# Redesigning a nanobody against a DUF4426 domain-containing protein

The target is a DUF4426 domain-containing protein from Gammaproteobacteria.

Target sequence: MNPAPVTRKLAGVMLALVLCQFGQAEQSVEVGGYTVHYSVVPSTFLQPSVAARHNIVRANNRAVITIAARHERSMKPPSQISGSFTNLLSQKIALEFKQIVEGDARYFIAAFLYTSEEPLTFRIQLHLADGPKSVTFKQAVYAL

Starting nanobody sequence: EVQLVESGGGLVQAGGSLRLSCVASGITFDLFDMAWYRQPPGNERDWVATIFLIITNYADSVKGRFTVSRDNAKNTLYLQMNSLEPEDTATYYCWDKSRKIWGQGTLVTVSS

In silico complex, binder last:
Amino acid sequence: MNPAPVTRKLAGVMLALVLCQFGQAEQSVEVGGYTVHYSVVPSTFLQPSVAARHNIVRANNRAVITIAARHERSMKPPSQISGSFTNLLSQKIALEFKQIVEGDARYFIAAFLYTSEEPLTFRIQLHLADGPKSVTFKQAVYAL
Amino acid sequence: EVQLVESGGGLVQAGGSLRLSCVASGITFDLFDMAWYRQPPGNERDWVATIFLIITNYADSVKGRFTVSRDNAKNTLYLQMNSLEPEDTATYYCWDKSRKIWGQGTLVTVSS
Repeated sequence: MNPAPVTRKLAGVMLALVLCQFGQAEQSVEVGGYTVHYSVVPSTFLQPSVAARHNIVRANNRAVITIAARHERSMKPPSQISGSFTNLLSQKIALEFKQIVEGDARYFIAAFLYTSEEPLTFRIQLHLADGPKSVTFKQAVYAL
Repeated sequence: EVQLVESGGGLVQAGGSLRLSCVASGITFDLFDMAWYRQPPGNERDWVATIFLIITNYADSVKGRFTVSRDNAKNTLYLQMNSLEPEDTATYYCWDKSRKIWGQGTLVTVSS
């Protein structure tokens, strides 16, 4: 196997990516043998044609949360997902996820209104093959 | 095991176009968190574009000229490069962020 020079630079680039993390909102958490990948970004990060296809309004006061779960030994996505977020005023807002299927890929997206870069606490319930699991994470909506 | 293989590089005149492909082999998967990087001769590897599901982002130097896209049915990530400039000369690599796997690279040379 050819060790790509970027692998060594990626160790340094991973350090540089940490230094540039304000432009990156993609993260993951492990639960029930799944790696749950999530991203919380302004709706303006969607290409206009993609937003239109999924009936998502691109606006400065709207964001999207996108979730995909992958199991190391199984390609089965969660059968159902639900969730909410809480803002700094302790207001709880439900997320209405829709599932998107592209070939074998399955992921979930929900649009929501936001007013600032305040951190939001997301609570997501996933219905995985071995039963329901929940994840909690704090995330601010990141702009470019 | 999963491997990423880039193709589509070559020699092109300034102002021209190329479409790079990155084919994943070894398993079926969704390519949902992928990126393109490039390494100009004698320089460090620079970020070009990211795709996370339906969300894309681009380096300022390529915005408006390059488009990243994905076809999960073909296990393929694409980079459409238009209005190429000599400064785009580099070896281009695809990167699977979730699996931490690099491709082997494909050389793009843009002549003036």

The structures and outcomes below were all computed by a structural model; they are likely, but none has been verified by experiment. Residues are numbered sequentially along each chain as shown.

## CDR2, positions 58 and 52

The first variant carried Y58R, at the far end of CDR2. The model suggests that Y58R leaves affinity for the target about where it was, and the starting design stayed the current lead. The mutation replaced an aromatic side chain with a long, positively charged one. Neither the starting design nor the variant was placed on the target with confidence, so no contact at position 58 could be compared and the contacts offer no explanation.

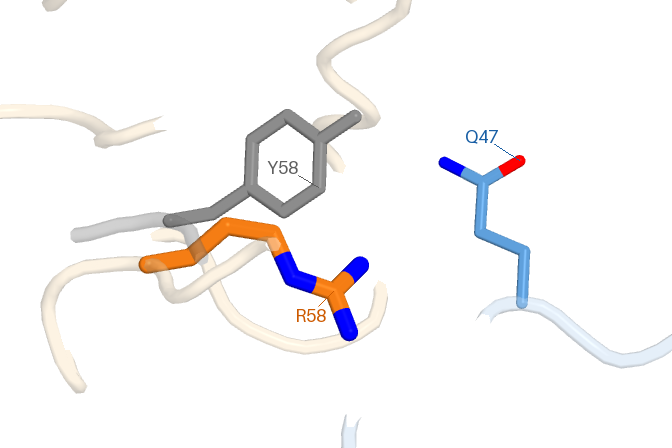
Close-up of Y58R, with the old side chain in gray, the new one in orange and the target's Q47 in blue. These views use one predicted model apiece and draw its polar contacts as dashes; only those that persist from model to model count as bonds in the text.

The next variant carried F52H, in the middle of CDR2. F52H, binder against the target: a predicted improvement on the current lead, and the mutation was carried forward. The phenylalanine had no reliable placement before the change. Afterwards, H52 sat at the edge of a polar patch on the target, making only slight contact with Q27, H37, Y38 and S39. A plausible reason is polarity, since histidine should be more at ease than phenylalanine beside such side chains.

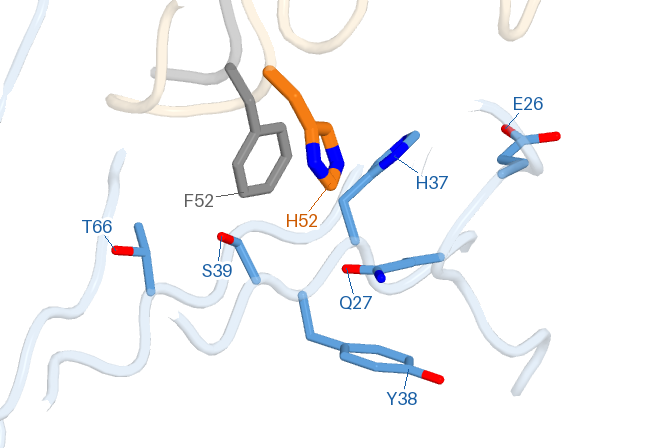
Close-up of F52H with the target's E26, Q27, H37, Y38, S39 and T66.

## CDR1, with a neighbour in CDR3

Two mutations were then made together: F32K in CDR1 and S98Y in CDR3. The F32K, S98Y variant was set against the current lead, and its predicted binding to the target was far inferior; neither mutation was kept. In the lead, F32 packed against the target's H37, A68, R70, A105 and Y107, while S98 formed a hydrogen bond to the target's R70. The variant had no confident placement, so neither new side chain could be assigned a contact. Lysine probably suited the site poorly, because it gave up an aromatic surface and brought a positive charge towards the target's R70. The two changes were not separated, however, and S98Y may have contributed to the loss.

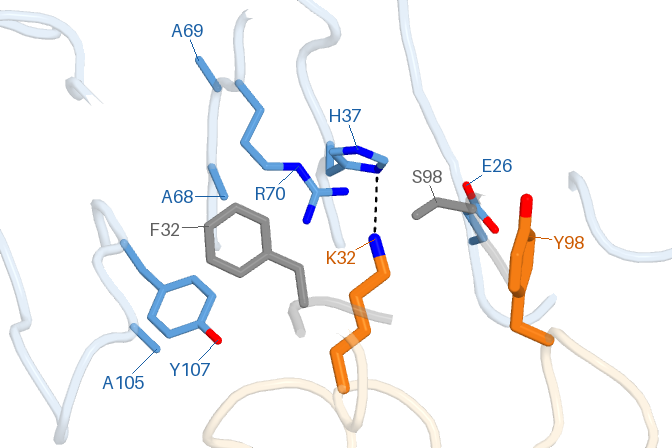
Close-up of F32K and S98Y with the target's E26, H37, A68, A69, R70, A105 and Y107.

D30E, also in CDR1, came next. Of the two, the current lead and the D30E variant, the better predicted binder of the target was neither, and the lead was retained. D30 had packed on the target's R70 and formed a salt bridge with it. E30 still packed there, but the salt bridge was no longer seen. The nanobody has an R70 of its own, in the framework, and that residue lost its packing on the target's Y107. The near-tie may reflect what the two side chains share, a negative charge beside a positive one.

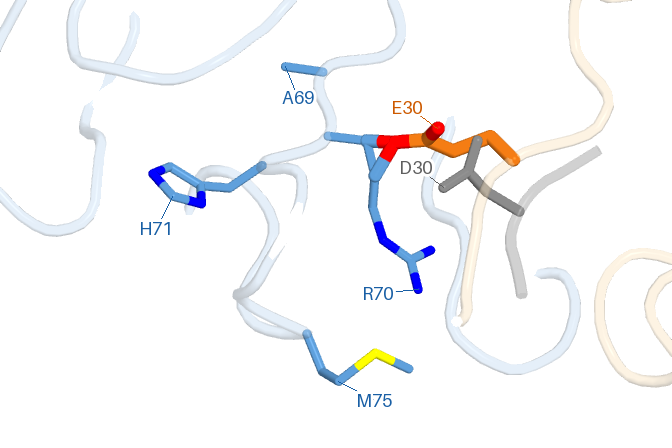
Close-up of D30E with the target's A69, R70, H71 and M75.

At position 32, F32Y was tried alone. Carrying F32Y, the nanobody was probably no different a binder from the current lead, which stayed in place. Y32 kept the packing on the target's H37, A68, A105 and Y107, lost it on R70, and gained a side-chain hydrogen bond to the backbone of R106. The pose shifted as well: the nanobody's R70 lost a salt bridge with the target's E102, and S98 lost its hydrogen bond to the target's R70. Tyrosine preserves the aromatic ring, which probably explains why the change was tolerated.

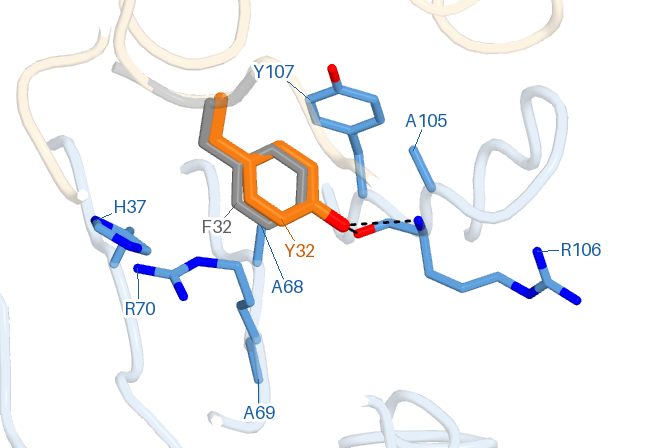
Close-up of F32Y with the target's H37, A68, A69, R70, A105, R106 and Y107.

T28Y altered the part of CDR1 that faces the target's S74 and M75. The model suggests that T28Y leaves affinity for the target about where it was, so the lead did not change. T28 had made only marginal contact with M75, whereas Y28 packed on both S74 and M75. The larger side chain thus found more surface, but the pose moved and contacts were lost elsewhere. L53 no longer packed on the target's Y107, and the nanobody's R70 lost both its packing on that tyrosine and its hydrogen bond to it. These losses may have offset the local gain.

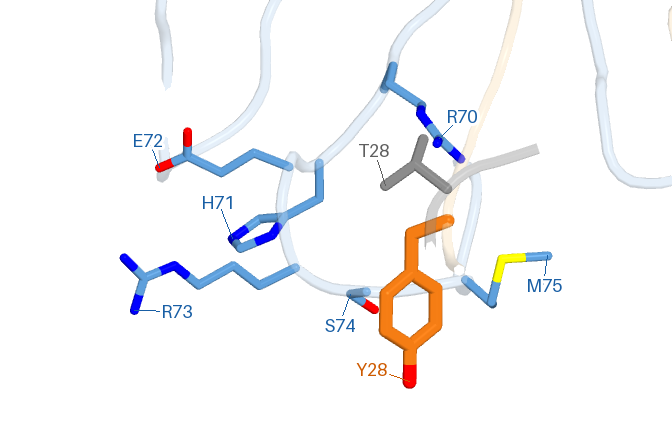
Close-up of T28Y with the target's R70, H71, E72, R73, S74 and M75.

The same position was then changed to histidine. T28H, binder against the target: no real change predicted from the current lead, which was kept. H28 packed on S74 in place of the slight contact with M75, while the nanobody's R70 again lost its packing on the target's Y107. As with tyrosine, a bulkier side chain gained local contact at the expense of one further away, which may be why the two designs came out level.

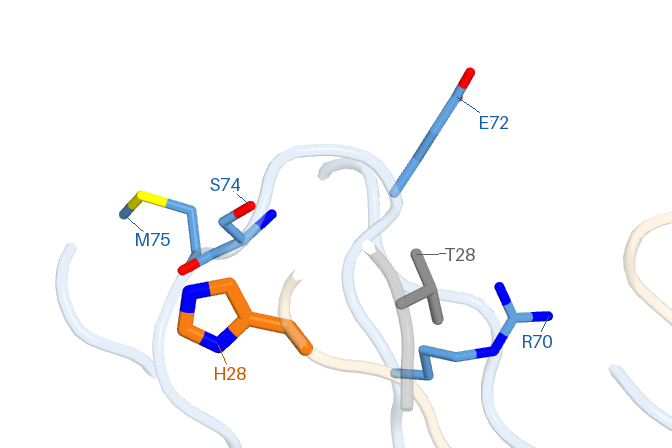
Close-up of T28H with the target's R70, E72, S74 and M75.

## Return to CDR2

H52M revisited the position in CDR2 that had earlier become histidine. The H52M variant was set against the current lead, and its predicted binding to the target was far inferior; histidine was retained. H52 had lightly touched the target's Q27, H37, Y38 and S39. With methionine there, the model no longer gave a confident placement. Methionine, like the original phenylalanine, is nonpolar, and both ranked below histidine, which suggests that this polar patch favours a polar side chain.

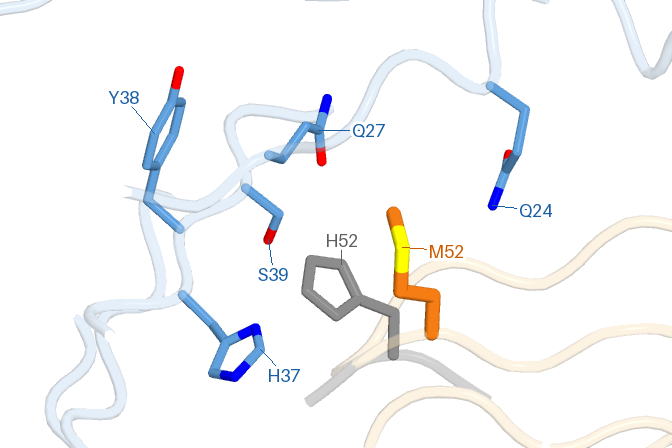
Close-up of H52M with the target's Q24, Q27, H37, Y38 and S39.

Two positions along, I54L exchanged one greasy side chain for another of the same size but different branching. Of the two, the current lead and the I54L variant, the better predicted binder of the target was the variant, and L54 was carried forward. I54 had packed on the target's L46, V50 and I109; after a shift in the pose, L54 packed on T66 instead. H52 gained packing on Q27, while the nanobody's R70 lost its salt bridge with the target's E102. This mixture of gains and losses does not clearly account for the improvement.

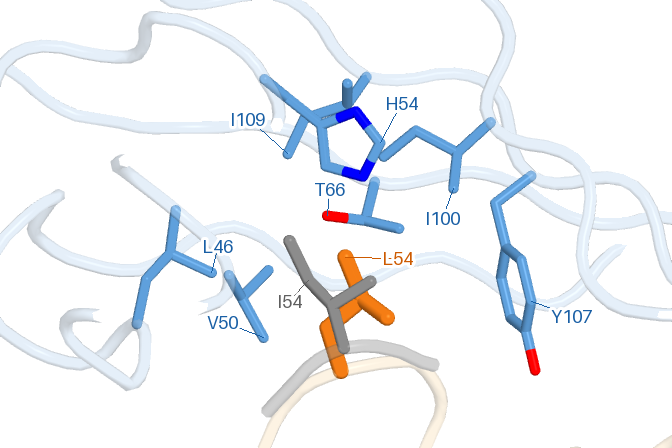
Close-up of I54L with the target's L46, V50, H54, T66, I100, Y107 and I109.

## CDR1, positions 28, 30 and 33

T28M returned to position 28 in the new background. Carrying T28M, the nanobody was probably no different a binder from the current lead, and threonine stayed. In this lead, T28 packed on the target's R70 and made a hydrogen bond to it through its own backbone. M28 kept neither contact and only grazed M75. In CDR3, K97 also lost its packing on Q24 and its side-chain hydrogen bond to the backbone of that residue. Why such losses cost so little is not evident from the contacts.

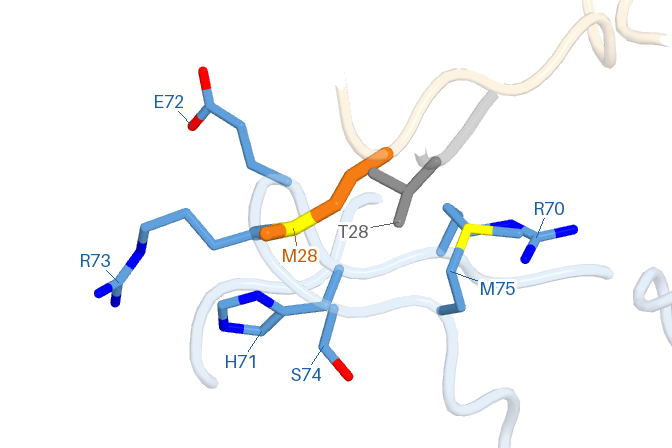
Close-up of T28M with the target's R70, H71, E72, R73, S74 and M75.

T28V and D30G were then introduced together. The model suggests that the T28V, D30G pair leaves affinity for the target far higher than before, and both mutations were carried forward. On paper, the two positions themselves lost contact. V28 only brushed the target's R70, without the backbone hydrogen bond, and G30 lightly touched R70 and A105 where D30 had packed and formed a salt bridge. Yet the pose shifted, and the neighbouring greasy residues of CDR1 moved into use: I27 packed on S74, and F29 on S74 and M75. L53 lost its packing on Y107, L54 its packing on T66, and the nanobody's R70 its hydrogen bond to Y107. The gain may come from the better-buried I27 and F29, but the pair was never split, so neither mutation can be credited alone.

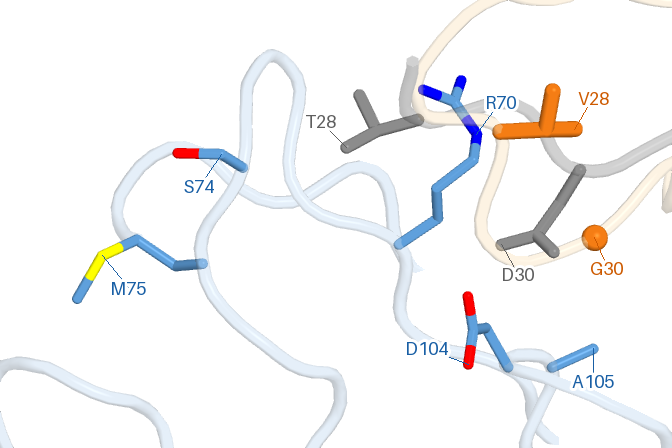
Close-up of T28V and D30G with the target's R70, S74, M75, D104 and A105.

D33T affected the last part of CDR1, near the target's H37. D33T, binder against the target: a large predicted regression from the current lead, and aspartate was kept. D33 had made only faint contact with H37, whereas T33 formed a hydrogen bond to it. F32 gained packing on the target's R70 and A105, and H52 gained a side-chain hydrogen bond to the backbone of Y38. However, the pose shifted, I27 lost its packing on S74, and F29 lost its packing on K76 and P77. The loss of that greasy CDR1 contact may have outweighed the new hydrogen bonds.

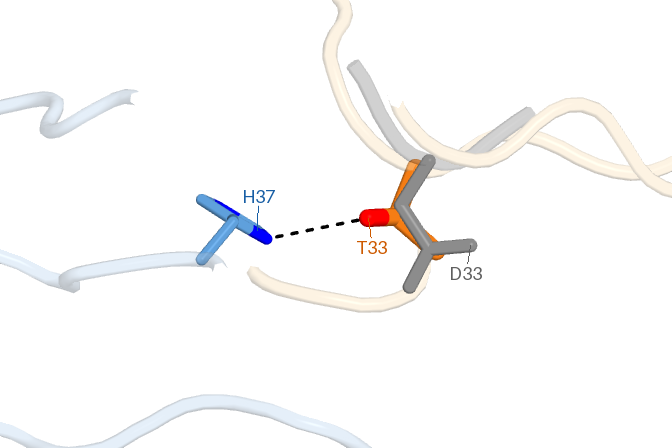
Close-up of D33T with the target's H37.

## CDR2 and the end of CDR1

I55T placed a smaller, more polar side chain in CDR2. The I55T variant was set against the current lead, and its predicted binding to the target was inferior; isoleucine stayed. I55 had packed on the target's V41 and F45, and T55 kept only V41. N72, in the nanobody's framework, gained packing on E102, but this did not rescue the variant. The likely reason is the loss of greasy surface against F45.

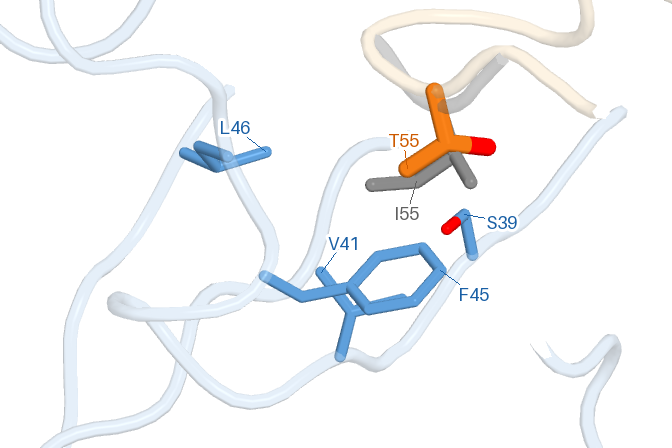
Close-up of I55T with the target's S39, V41, F45 and L46.

D33N removed the charge at position 33 while nearly preserving the side chain's size. Of the two, the current lead and the D33N variant, the better predicted binder of the target was the lead, which was retained. N33 made the same faint contact with H37 as D33 had. G30 gained a backbone hydrogen bond to the target's R70, and F32 gained packing on R70 and A105, but L54 lost I109 and I55 lost F45. Threonine and asparagine both lack aspartate's negative charge and both ranked lower, so the charge itself may matter here.

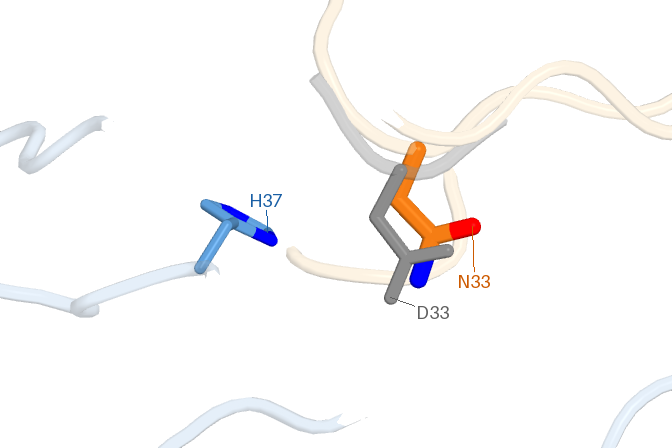
Close-up of D33N with the target's H37.

L54V shortened the greasy side chain at position 54. Carrying L54V, the nanobody was probably a weaker binder than the current lead, and leucine was kept. L54 now packed on the target's L46, V50 and I109; V54 reached only L46. Valine's smaller size probably left part of this greasy patch uncovered.

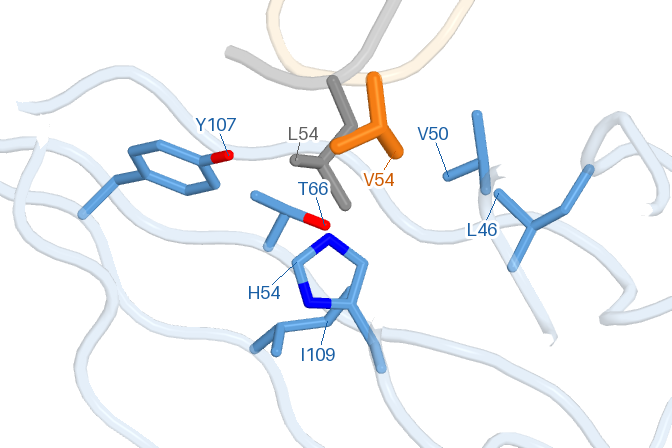
Close-up of L54V with the target's L46, V50, H54, T66, Y107 and I109.

L53Y put a bulky aromatic side chain next to it. The model suggests that L53Y leaves affinity for the target far lower than before, and L53 was retained. The leucine had packed on the target's H37, Y38, S39 and T66, while the tyrosine variant had no confident placement. Tyrosine is larger and more polar than leucine, and may not fit where L53 had packed.

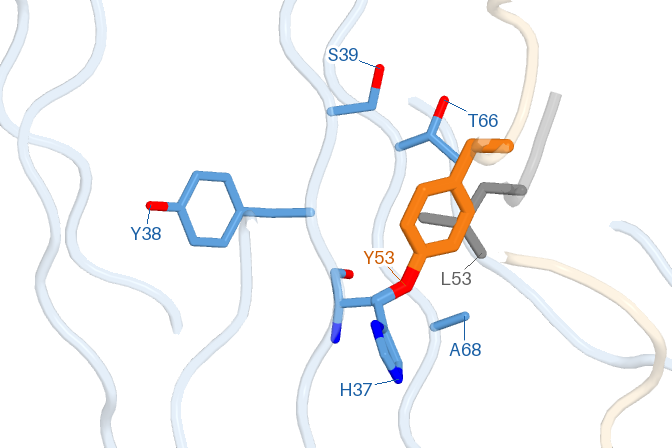
Close-up of L53Y with the target's H37, Y38, S39, T66 and A68.

## The best design

The best design was therefore the nanobody carrying F52H, I54L, T28V and D30G. It was predicted to bind far better than the starting design, and its modelled interface was confident.

Best nanobody sequence: EVQLVESGGGLVQAGGSLRLSCVASGIVFGLFDMAWYRQPPGNERDWVATIHLLITNYADSVKGRFTVSRDNAKNTLYLQMNSLEPEDTATYYCWDKSRKIWGQGTLVTVSS

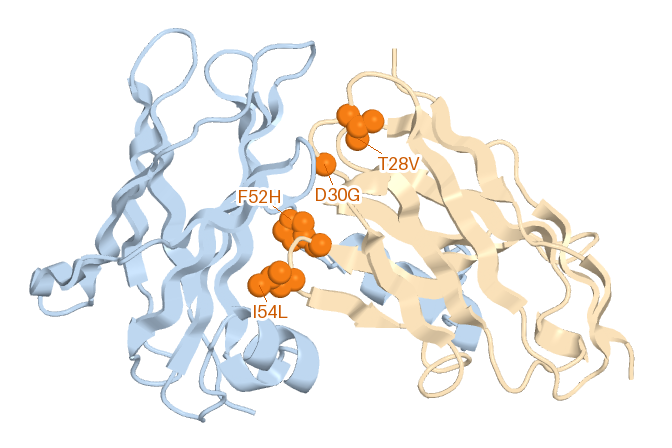
The whole final complex, with the target in pale blue, the nanobody in pale orange and the side chains that differ from the start as orange spheres.

## What this target wants from a binder

The predictions favor a greasy core supplied by CDR2. Position 54 wants leucine, packed on the target's L46, V50 and I109; isoleucine and valine both ranked lower. Position 55 wants a greasy side chain such as isoleucine against V41 and F45, and threonine was a poorer choice. Position 53 wants leucine against H37, Y38, S39 and T66, and tyrosine is best avoided. Beside this core, position 52 favors histidine near Q27 over phenylalanine or methionine.

In CDR1, position 32 wants an aromatic ring against H37, A68 and Y107. Phenylalanine and tyrosine were predicted to serve about equally, while lysine is a doubtful choice, having been tested only alongside S98Y. Position 33 favors aspartate over asparagine or threonine, even though its visible contact is slight. I27 and F29 pack on the surface around S74, with F29 also reaching R70, M75, K76, P77 and D104; neither was varied, so their value is inferred from the pose.

Positions 28 and 30 are best treated as a pair. Valine with glycine was strongly favored, but the separate effects are unknown. Tyrosine, histidine and methionine at position 28, and glutamate at position 30, made little difference in the earlier backgrounds where they were tried.

Around the target's R70, S98 offers a hydrogen bond, whereas R99 packs close by with a like charge, a possible weakness that was not tested. The broader lesson is that a new local contact is not enough: several variants gained one and were predicted to be no better, or worse, when the pose shifted or packing was lost elsewhere.